# Designing a minibinder for proteasome subunit beta type-3

The starting design is a 79-residue minibinder that lays two helices against proteasome subunit beta type-3 from flowering plants.

Target sequence: MSIFEYNGSAVVAMVGKNCFAIASDRRLGVQLQTVATDFQRVFKIHDKLYIGLSGLATDAQTLYQRLVFRHKLYQLREERDMKPQTFASLVSALLYEKRFGPYFCQPVIAGLGEDNEPFICTMDCIGAKELAKDFVVSGTASESLYGACESMYKPNMEPEELFETISQALQSSVDRDCLSGWGGFVLLVTPTEVKECVIKGRMD

Starting binder sequence: DHLLRRAIRRMERLNRRNERINARLARYYGRRERENAGDMKRVAEIEKERLDDMIYHENAAFRQLDQAIADYKAAKRAQ

Backbone model:
């Protein structure tokens, strides 16, 4: 079992028409032992920008702290929010800084840029960016997530359809991964609203 | 300004502390994975408590930083 599988995780982001969605499972494990089912992996950077962090939970939390700290200083100095592309470059730089002893996590970035243009991006643990126009995935369920997204995704989805699509993709994929699941968290962001939902797992 | 600089230094110190701890834990996780024996439930509970402690201290430092930023902005507007 690799260090990327130690805690387990599933993260996915999708773009729609002037909106995005980002979702994760809620399991925190130590190898096969589940220790929490309400674990947060999707974090707010600002009103139109979110990050999902898969991989080793302690590294993810430390990276999250650094990113929020750097963003708060940026907001103070520049008197504006970072654009998604700028934030993605910051994440990439922080990961690359540690390339010889990396944070063992693989982030997913989702946000709205200029004119509410949706942006999504994922990275490996040393900051190599992968940009996509439709969806990005990470975590122990990533192969199943990718397959579900390929099957279900349609371009230019309206917010309601996007929310349903990402929810179904997450649920179907975590059901096939013993290291992720136990419910999910789904977030939809449009120019005027943020909608979130906790999906309860059937963990009888 | 002084309160803001203090809050920033707290965040920086916390980050360095967490990185040192995480580096030691990563080596421990690698060794324990190979030795995978013993009471995994107790180990898992201890690791959960350590993560919760990290989150608690990070949130406390952010509250101090947020307050210091708000005070700094209010002072600048009053001038």
């Amino acid at each position: 079992m690799s260090i990327f599988e130690y805690n387990g995780s599933a993260v996915v982001a999708m773009v729609g028409k002037n909106c995005f969605a980002i979702a994760s499972d809620r399991r925190l494990g130590v190898q096969l032992q589940t220790v929490a089912t309400d674990f947060q992996r999707v974090f707010k950077i600002h009103d139109k920008l979110y990050i999902g962090l898969s991989g080793l939970a302690t590294d993810a939390q430390t990276l999250y702290q650094r990113l929020v700290f750097r963003h708060k200083l940026y907001q103070l100095r520049e008197e504006r929010d970072m654009k998604p592309q700028t934030f993605a470059s910051l994440v990439s730089a922080l990961l690359y800084e540690k390339r010889f002893g990396p944070y063992f996590c693989q982030p997913v970035i989702a946000g709205l840029g200029e004119d509410n243009e949706p942006f999504i991006c994922t990275m490996d643990c040393i900051g190599a960016k992968e940009l996509a126009k439709d969806f990005v995935v990470s975590g122990t369920a990533s192969e199943s997530l990718y397959g579900a997204c390929e099957s279900m995704y349609k371009p230019n989805m309206e917010p309601e359809e996007l929310f349903e699509t990402i929810s179904q993709a997450l649920q179907s994929s975590v059901d096939r991964d013993c290291l992720s699941g136990w419910g999910g968290f789904v977030l939809l962001v449009t120019p005027t609203e943020v909608k979130e939902c906790v999906i309860k797992g059937r963990m009888d | 300004d002084h309160l803001l600089r203090r809050a920033i230094r707290r965040m920086e110190r916390l980050n360095r502390r967490n990185e040192r701890i995480n580096a030691r834990l990563a080596r421990y996780y690698g060794r324990r994975e190979r030795e995978n024996a013993g009471d995994m439930k107790r180990v898992a509970e201890i690791e959960k408590e350590r993560l919760d402690d990290m989150i608690y201290h990070e949130n406390a430092a952010f509250r101090q930083l947020d307050q210091a930023i708000a005070d700094y902005k209010a002072a600048k507007r009053a001038q």

Both binder helices run along the target helix that carries Thr58, Gln61, Gln65 and Phe69. The second also reaches the target's Tyr6, Leu28 and Val30 at one end and Lys72 and Leu76 at the other. All structures and binding outcomes here are predictions, with no experimental measurements behind them.

Each candidate carries substitutions in the template, the best design so far, and is compared with it.

## 1. Binder position 19

Glu19 forms salt bridges with target Arg66 and Lys98 and a hydrogen bond with target Tyr103. What does Glu19 to Asp do?

Predicted binding is about unchanged, and the template stays. The shorter acid keeps the Lys98 and Tyr103 bonds but loses Arg66, while binder Asn15 loses a hydrogen bond to target Gln65. Neither lost link seems essential.

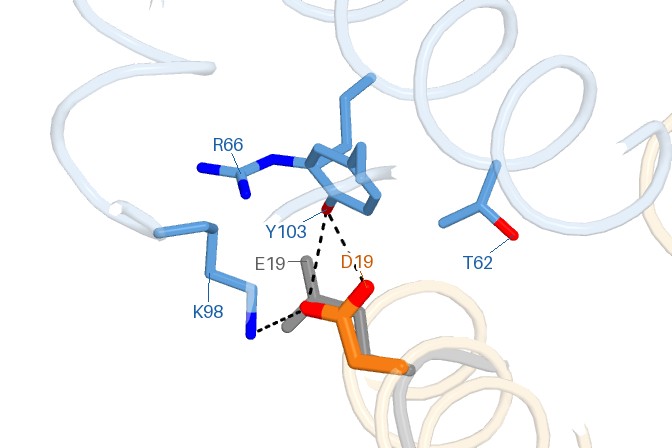
Glu19 to Asp near Arg66, Lys98 and Tyr103, with the old side chain gray, the new one orange and target residues blue. Only one of the repeated predictions is pictured each time, with dashes for its possible hydrogen bonds; a bond that most other predictions lack is treated as absent in the text.

## 2. Binder positions 22, 29 and 44

Asn22 hydrogen-bonds to target Thr62 and the Thr58 backbone, Tyr29 rests on target Tyr6 and Leu56, and Ala44 meets target Val30 and Gln33. How do Asn22 to Asp, Tyr29 to Phe and Ala44 to Trp fare together?

The candidate scores far below the template, and its placement is uncertain. Tryptophan may crowd the space alanine occupied, or aspartate may miss asparagine's hydrogen-bond donor, but the effects cannot be separated.

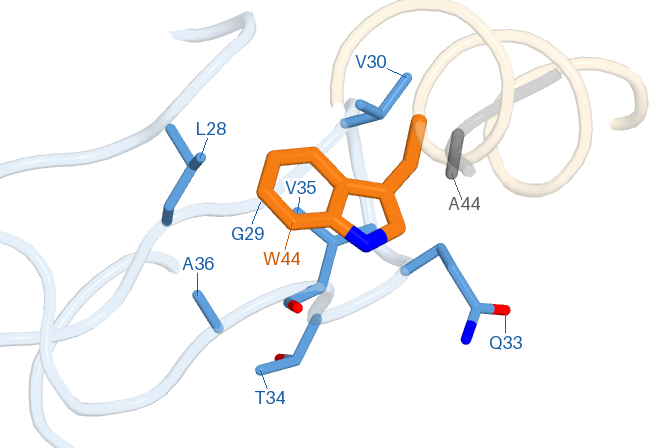
Ala44 to Trp, overlaid on the template's pose, near target Val30, Gln33 and Val35.

## 3. Binder positions 8, 11 and 54

Ile8 touches target Phe69 and Leu73, Met11 target Gln65 and Phe69, and Met54 target Thr58 and Gln61. What follows from Ile8 to Asn, Met11 to Tyr and Met54 to Pro?

The set is computed to be strongly unfavorable, and no reliable complex emerges. Proline tends to break helices and asparagine suits a nonpolar patch poorly, so there is more than one plausible cause.

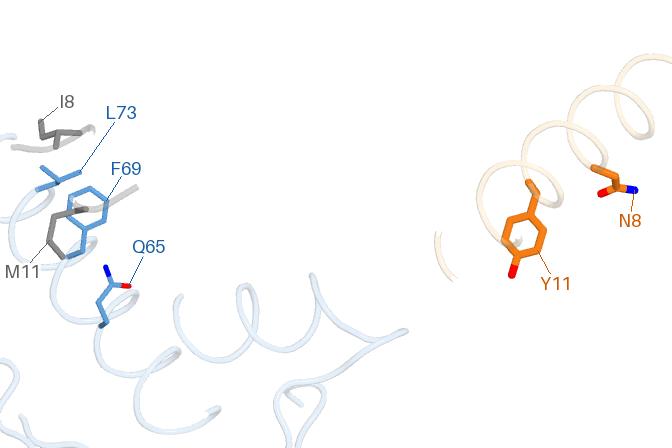
Met11 to Tyr and Ile8 to Asn, overlaid on the template's pose, near target Gln65, Phe69 and Leu73.

## 4. Binder positions 11, 29 and 54

Met11 lies against target Gln65 and Phe69, Tyr29 against target Tyr6 and Leu56, and Met54 against target Thr58 and Gln61. What about Met11 to Ile, Tyr29 to Trp and Met54 to Asn?

This is a much poorer predicted binder. The new residues lose Gln65, Leu56 and Thr58, respectively. Asn54 gains a hydrogen bond to Gln61, and new polar links appear elsewhere, but these apparently cannot offset the thinner packing.

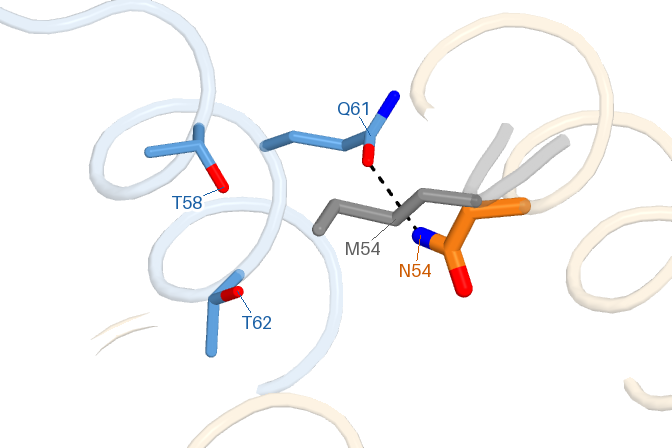
Met54 to Asn beside target Thr58, Gln61 and Thr62.

## 5. Binder position 19

Glu19 pairs with the target's positively charged Arg66 and Lys98. How does the charge reversal Glu19 to Arg fare?

It scores level with the template, which is retained. Arg19 sits near the like charge of Lys98, yet packs against that residue and target Tyr103 and hydrogen-bonds to the target's Gly101 backbone. These contacts may compensate for the salt bridges.

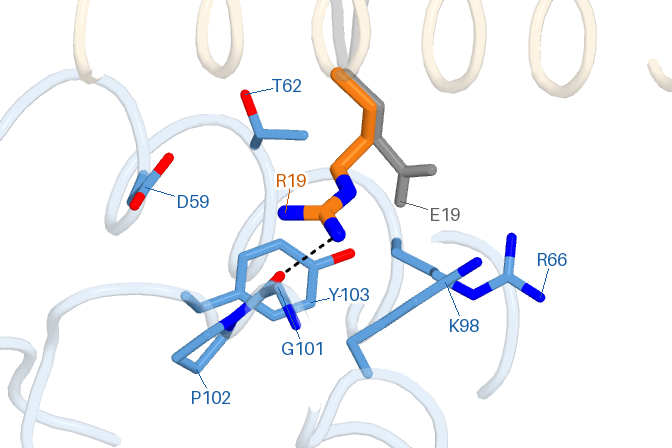
Glu19 to Arg near target Arg66, Lys98, Gly101 and Tyr103.

## 6. Binder position 54

Met54 leans on target Thr58 and Gln61. What happens with Met54 to Glu?

The substitution is computed to be neutral and is not kept. Glu54 leaves Thr58, stays against Gln61 and hydrogen-bonds to target Thr62. This polar stretch seems to accept hydrogen bonds in exchange for some packing.

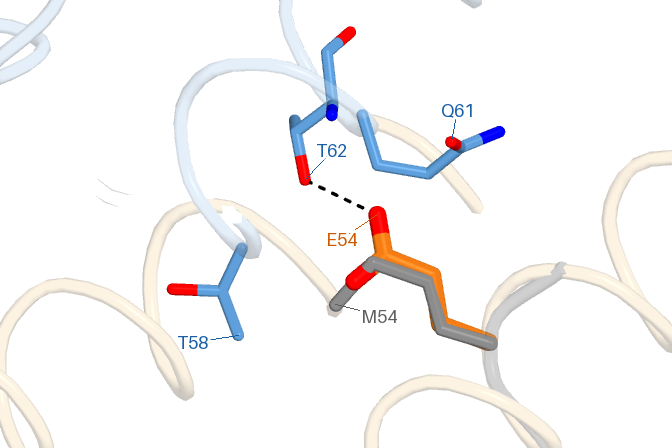
Met54 to Glu beside target Thr58, Gln61 and Thr62.

## 7. Binder position 66

Asp66 forms a salt bridge with target Lys72. Does Asp66 to Glu make a difference?

It is predicted to diminish binding. The bridge survives, but binder Met11 loses its backbone hydrogen bond to target Gln65, and binder Glu58 and Ile69 lose packing against target Gln61 and Leu76, respectively. The longer acid may nudge the binder out of position.

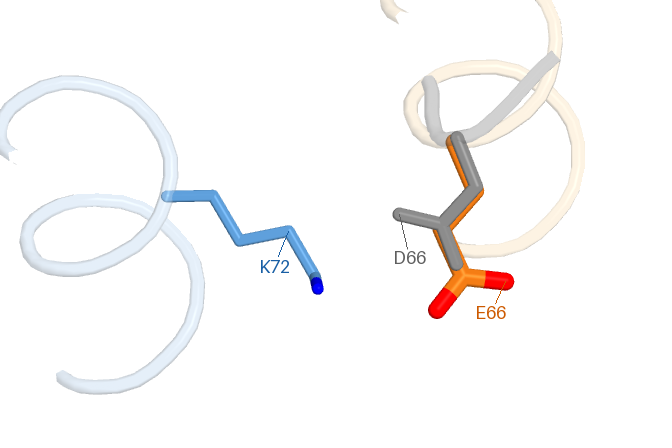
Asp66 to Glu opposite target Lys72.

## 8. Binder position 51

Leu51 nestles among target Leu28, Phe39, Ala57 and Thr58. What is the effect of Leu51 to Ala?

The candidate scores far below the template and cannot be placed with confidence. A lone methyl group probably leaves this largely hydrophobic pocket unfilled, removing an anchor.

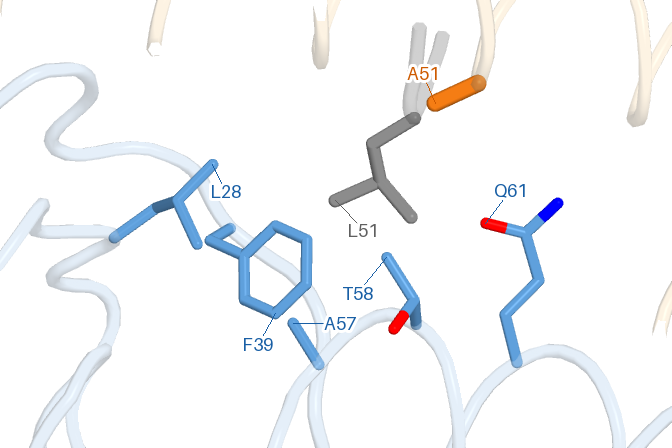
Leu51 to Ala among target Leu28, Phe39, Ala57 and Thr58.

## 9. Binder position 12

Glu12 lies against target Phe69. How does Glu12 to Tyr compare?

It is computed to be favorable and becomes the template. Tyr12 touches the same residue, and an aromatic ring is probably a better neighbor for phenylalanine than a charged carboxylate. The gain comes even though binder Asn15 loses its hydrogen bond to target Gln65.

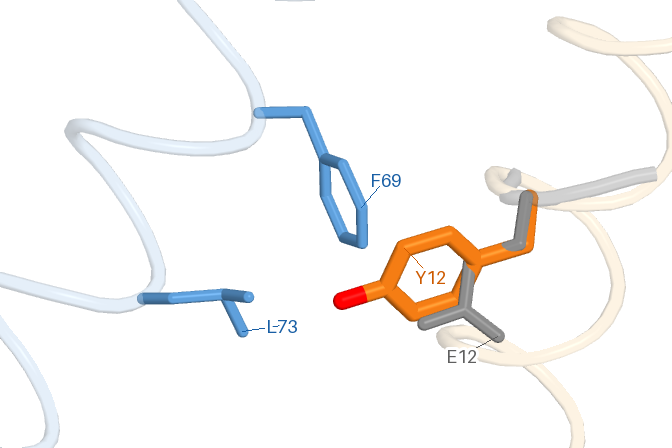
Glu12 to Tyr near target Phe69 and Leu73.

## 10. Binder position 43

Val43 only grazes target Tyr6. What does Val43 to Leu do?

The result is a poorer predicted binder. Leu43 makes no consistent contact with the target, and the contacts do not explain the decline.

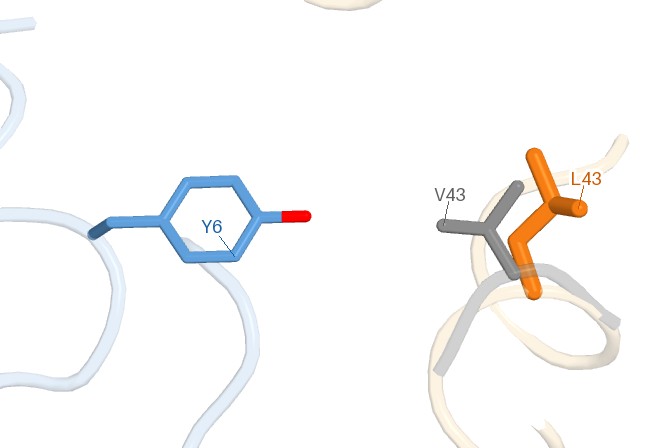
Val43 to Leu near target Tyr6.

## 11. Binder position 58

Glu58 hydrogen-bonds to target Gln61 and lies against both it and target Gln65. Does Glu58 to Gln matter?

Predicted binding holds steady, so Glu58 remains. Gln58 bonds to the side chain and backbone of Gln61 and still touches Gln65. With neutral partners, hydrogen bonding seems to count for more than charge.

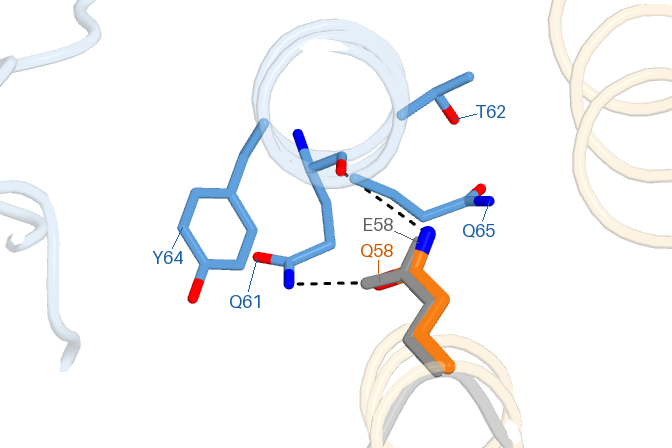
Glu58 to Gln near target Gln61, Tyr64 and Gln65.

## 12. Binder positions 4, 41 and 66

Leu4 brushes target Leu76, Lys41 brushes target Gln33, and Asp66 pairs with target Lys72. How do Leu4 to Tyr, Lys41 to Leu and Asp66 to Glu fare?

Together they are predicted to diminish binding sharply, leaving no trustworthy binding geometry. Glu66 is unfavorable alone in candidate 7 and may contribute here, but the share of each substitution is unknown.

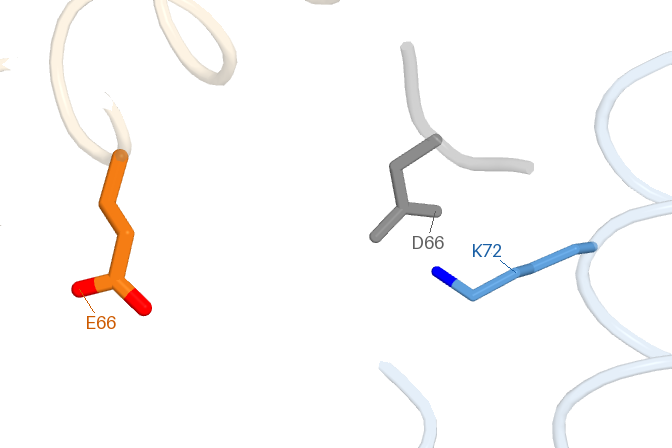
Asp66 to Glu, overlaid on the template's pose, opposite target Lys72.

## 13. Binder positions 29, 62 and 66

Tyr29 covers target Ile3, Tyr6 and Leu56, Phe62 spans target Gln65, Val68, Phe69 and Lys72, and Asp66 pairs with that lysine. What comes of Tyr29 to Met, Phe62 to Gly and Asp66 to Glu?

The candidate is a far poorer predicted binder. Met29 retains only Tyr6, Gly62 has no lasting target contact, and Glu66 keeps the salt bridge. Replacing a broadly packed ring with helix-weakening glycine is a likely cost, though it is not tested alone.

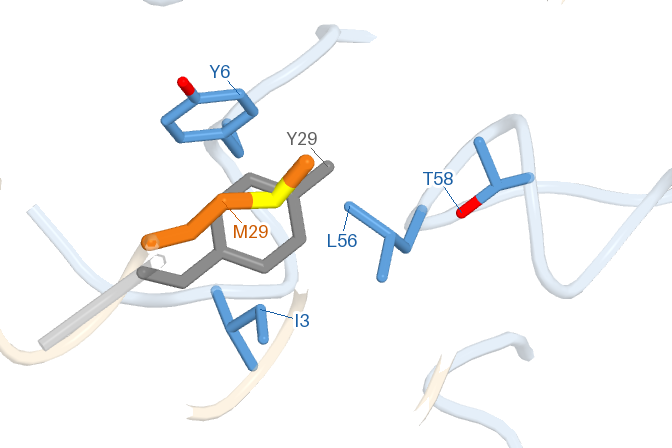
Tyr29 to Met near target Ile3, Tyr6 and Leu56.

## 14. Binder position 19

In the Tyr12 template, Glu19 pairs with target Lys98, hydrogen-bonds to target Tyr103 and touches target Thr62. What does Glu19 to Arg do in this setting?

It again scores about even and is set aside. Arg19 lies along Lys98 and Tyr103 and bonds to the target's Gly101 backbone, suggesting once more that either charge can find partners here.

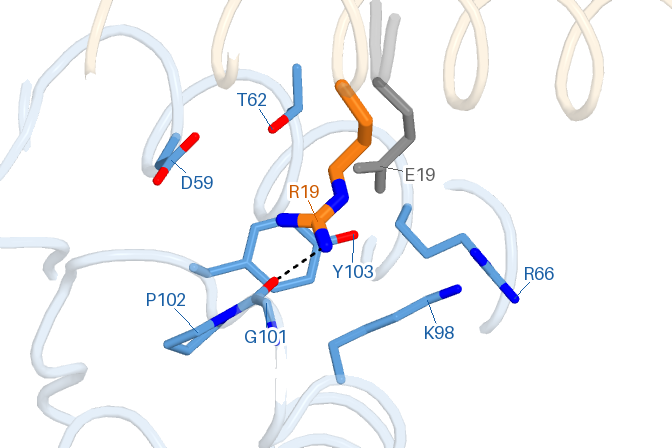
Glu19 to Arg near target Thr62, Lys98, Gly101 and Tyr103.

## 15. Binder position 47

Glu47 hydrogen-bonds to target Tyr6 and packs against it and target Val30. What is the result of Glu47 to Phe?

It is predicted to boost binding and is carried forward. Phe47 gives up the hydrogen bond but keeps both neighbors and adds target Asn7, Leu56, Ala57 and Thr58. The ring probably fills a partly nonpolar hollow that glutamate covers poorly.

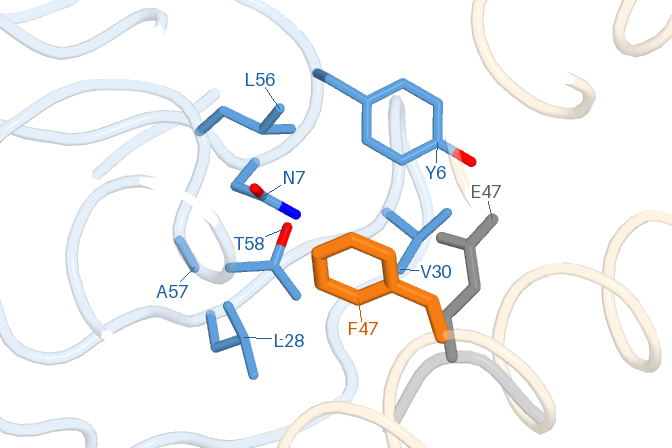
Glu47 to Phe among target Tyr6, Val30, Leu56, Ala57 and Thr58.

## 16. Binder positions 11, 51 and 61

Met11 contacts target Gln65 and Phe69, Leu51 sits among target Leu28, Phe39, Ala57, Thr58 and Gln61, and Ala61 has no stable target partner. What about Met11 to Leu, Leu51 to Ile and Ala61 to Phe?

The candidate scores above the template and replaces it. Leu11 shifts to target Leu73, Ile51 keeps Leu28, Ala57 and Thr58, and Phe61 reaches Phe69. Binder Tyr12 also gains Leu73. Better coverage of the Phe69 and Leu73 patch may explain the gain, though no single substitution can be credited.

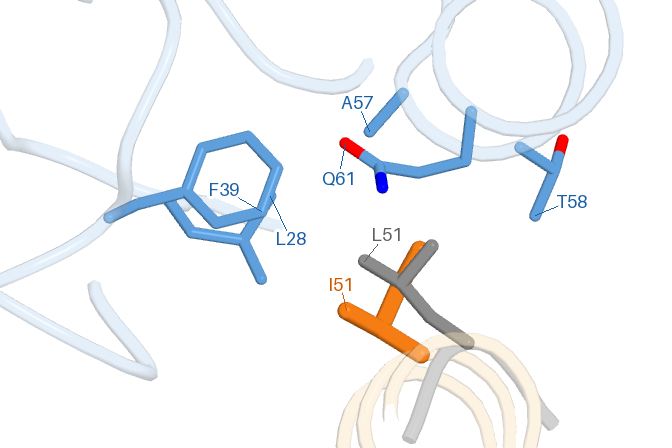
Leu51 to Ile among target Leu28, Phe39, Ala57 and Thr58.

## 17. Binder positions 22, 40 and 50

Asn22 now hydrogen-bonds to target Gln65, Met40 skims target Val30, Gln31 and Gln33, and Arg50 rests on target Thr58. How do Asn22 to His, Met40 to Tyr and Arg50 to Asp fare?

The set is computed to be neutral and is not adopted. His22 loses steady contact, while Tyr40 and Asp50 only brush Gln33 and Thr58, respectively. The original contacts may be dispensable, or new packing by binder Phe47 and Ile51 may offset their loss.

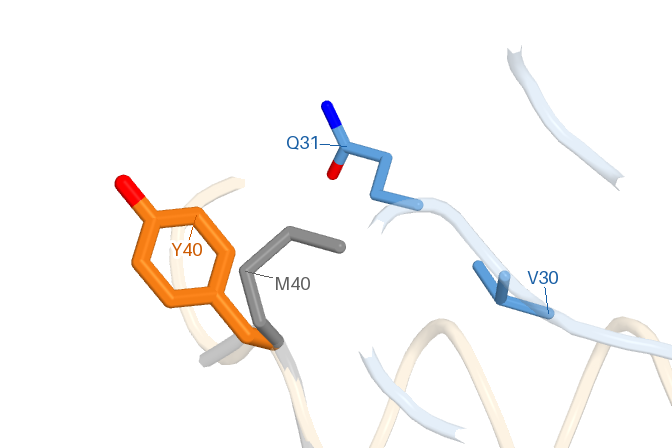
Met40 to Tyr near target Val30 and Gln31.

## What the target wants

The best design is candidate 16, a far better predicted binder than the start, with a confidently modelled interface. It carries Met11 to Leu, Glu12 to Tyr, Glu47 to Phe, Leu51 to Ile and Ala61 to Phe.

Final binder sequence: DHLLRRAIRRLYRLNRRNERINARLARYYGRRERENAGDMKRVAEIFKERIDDMIYHENAFFRQLDQAIADYKAAKRAQ

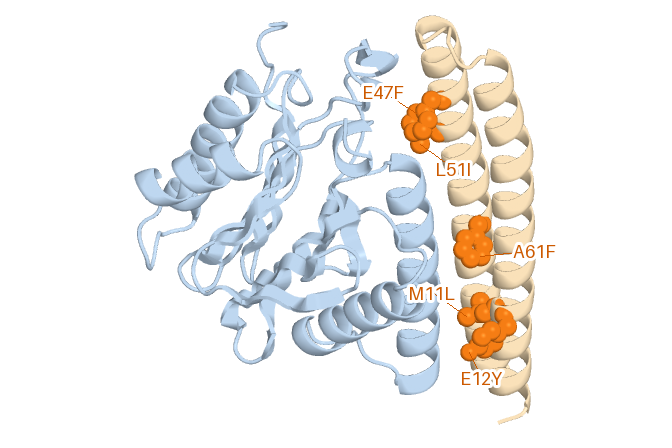
The final complex, with the target pale blue, the binder pale orange and side chains that differ from the start as orange spheres.

The predictions favor nonpolar coverage of two target regions. Around target Tyr6, Leu28, Val30 and Ala57, they favor an aromatic ring at binder position 47 and a substantial aliphatic side chain, leucine or isoleucine, at 51. Along target Val68, Phe69 and Leu73, they favor tyrosine at binder position 12, accompanied in the best design by Ile8, Leu11, Phe61, Phe62 and Leu65.

Polar positions are often more forgiving. The binder accepts Glu, Asp or Arg at 19, Met or Glu at 54, and Glu or Gln at 58. Opposite target Lys72, however, the predictions prefer Asp66 to the longer glutamate.

They argue against shrinking binder position 51 to alanine or placing leucine at 43. Proline or glycine in the binding helix and tryptophan at 44 also look risky, although that evidence comes only from combined substitutions.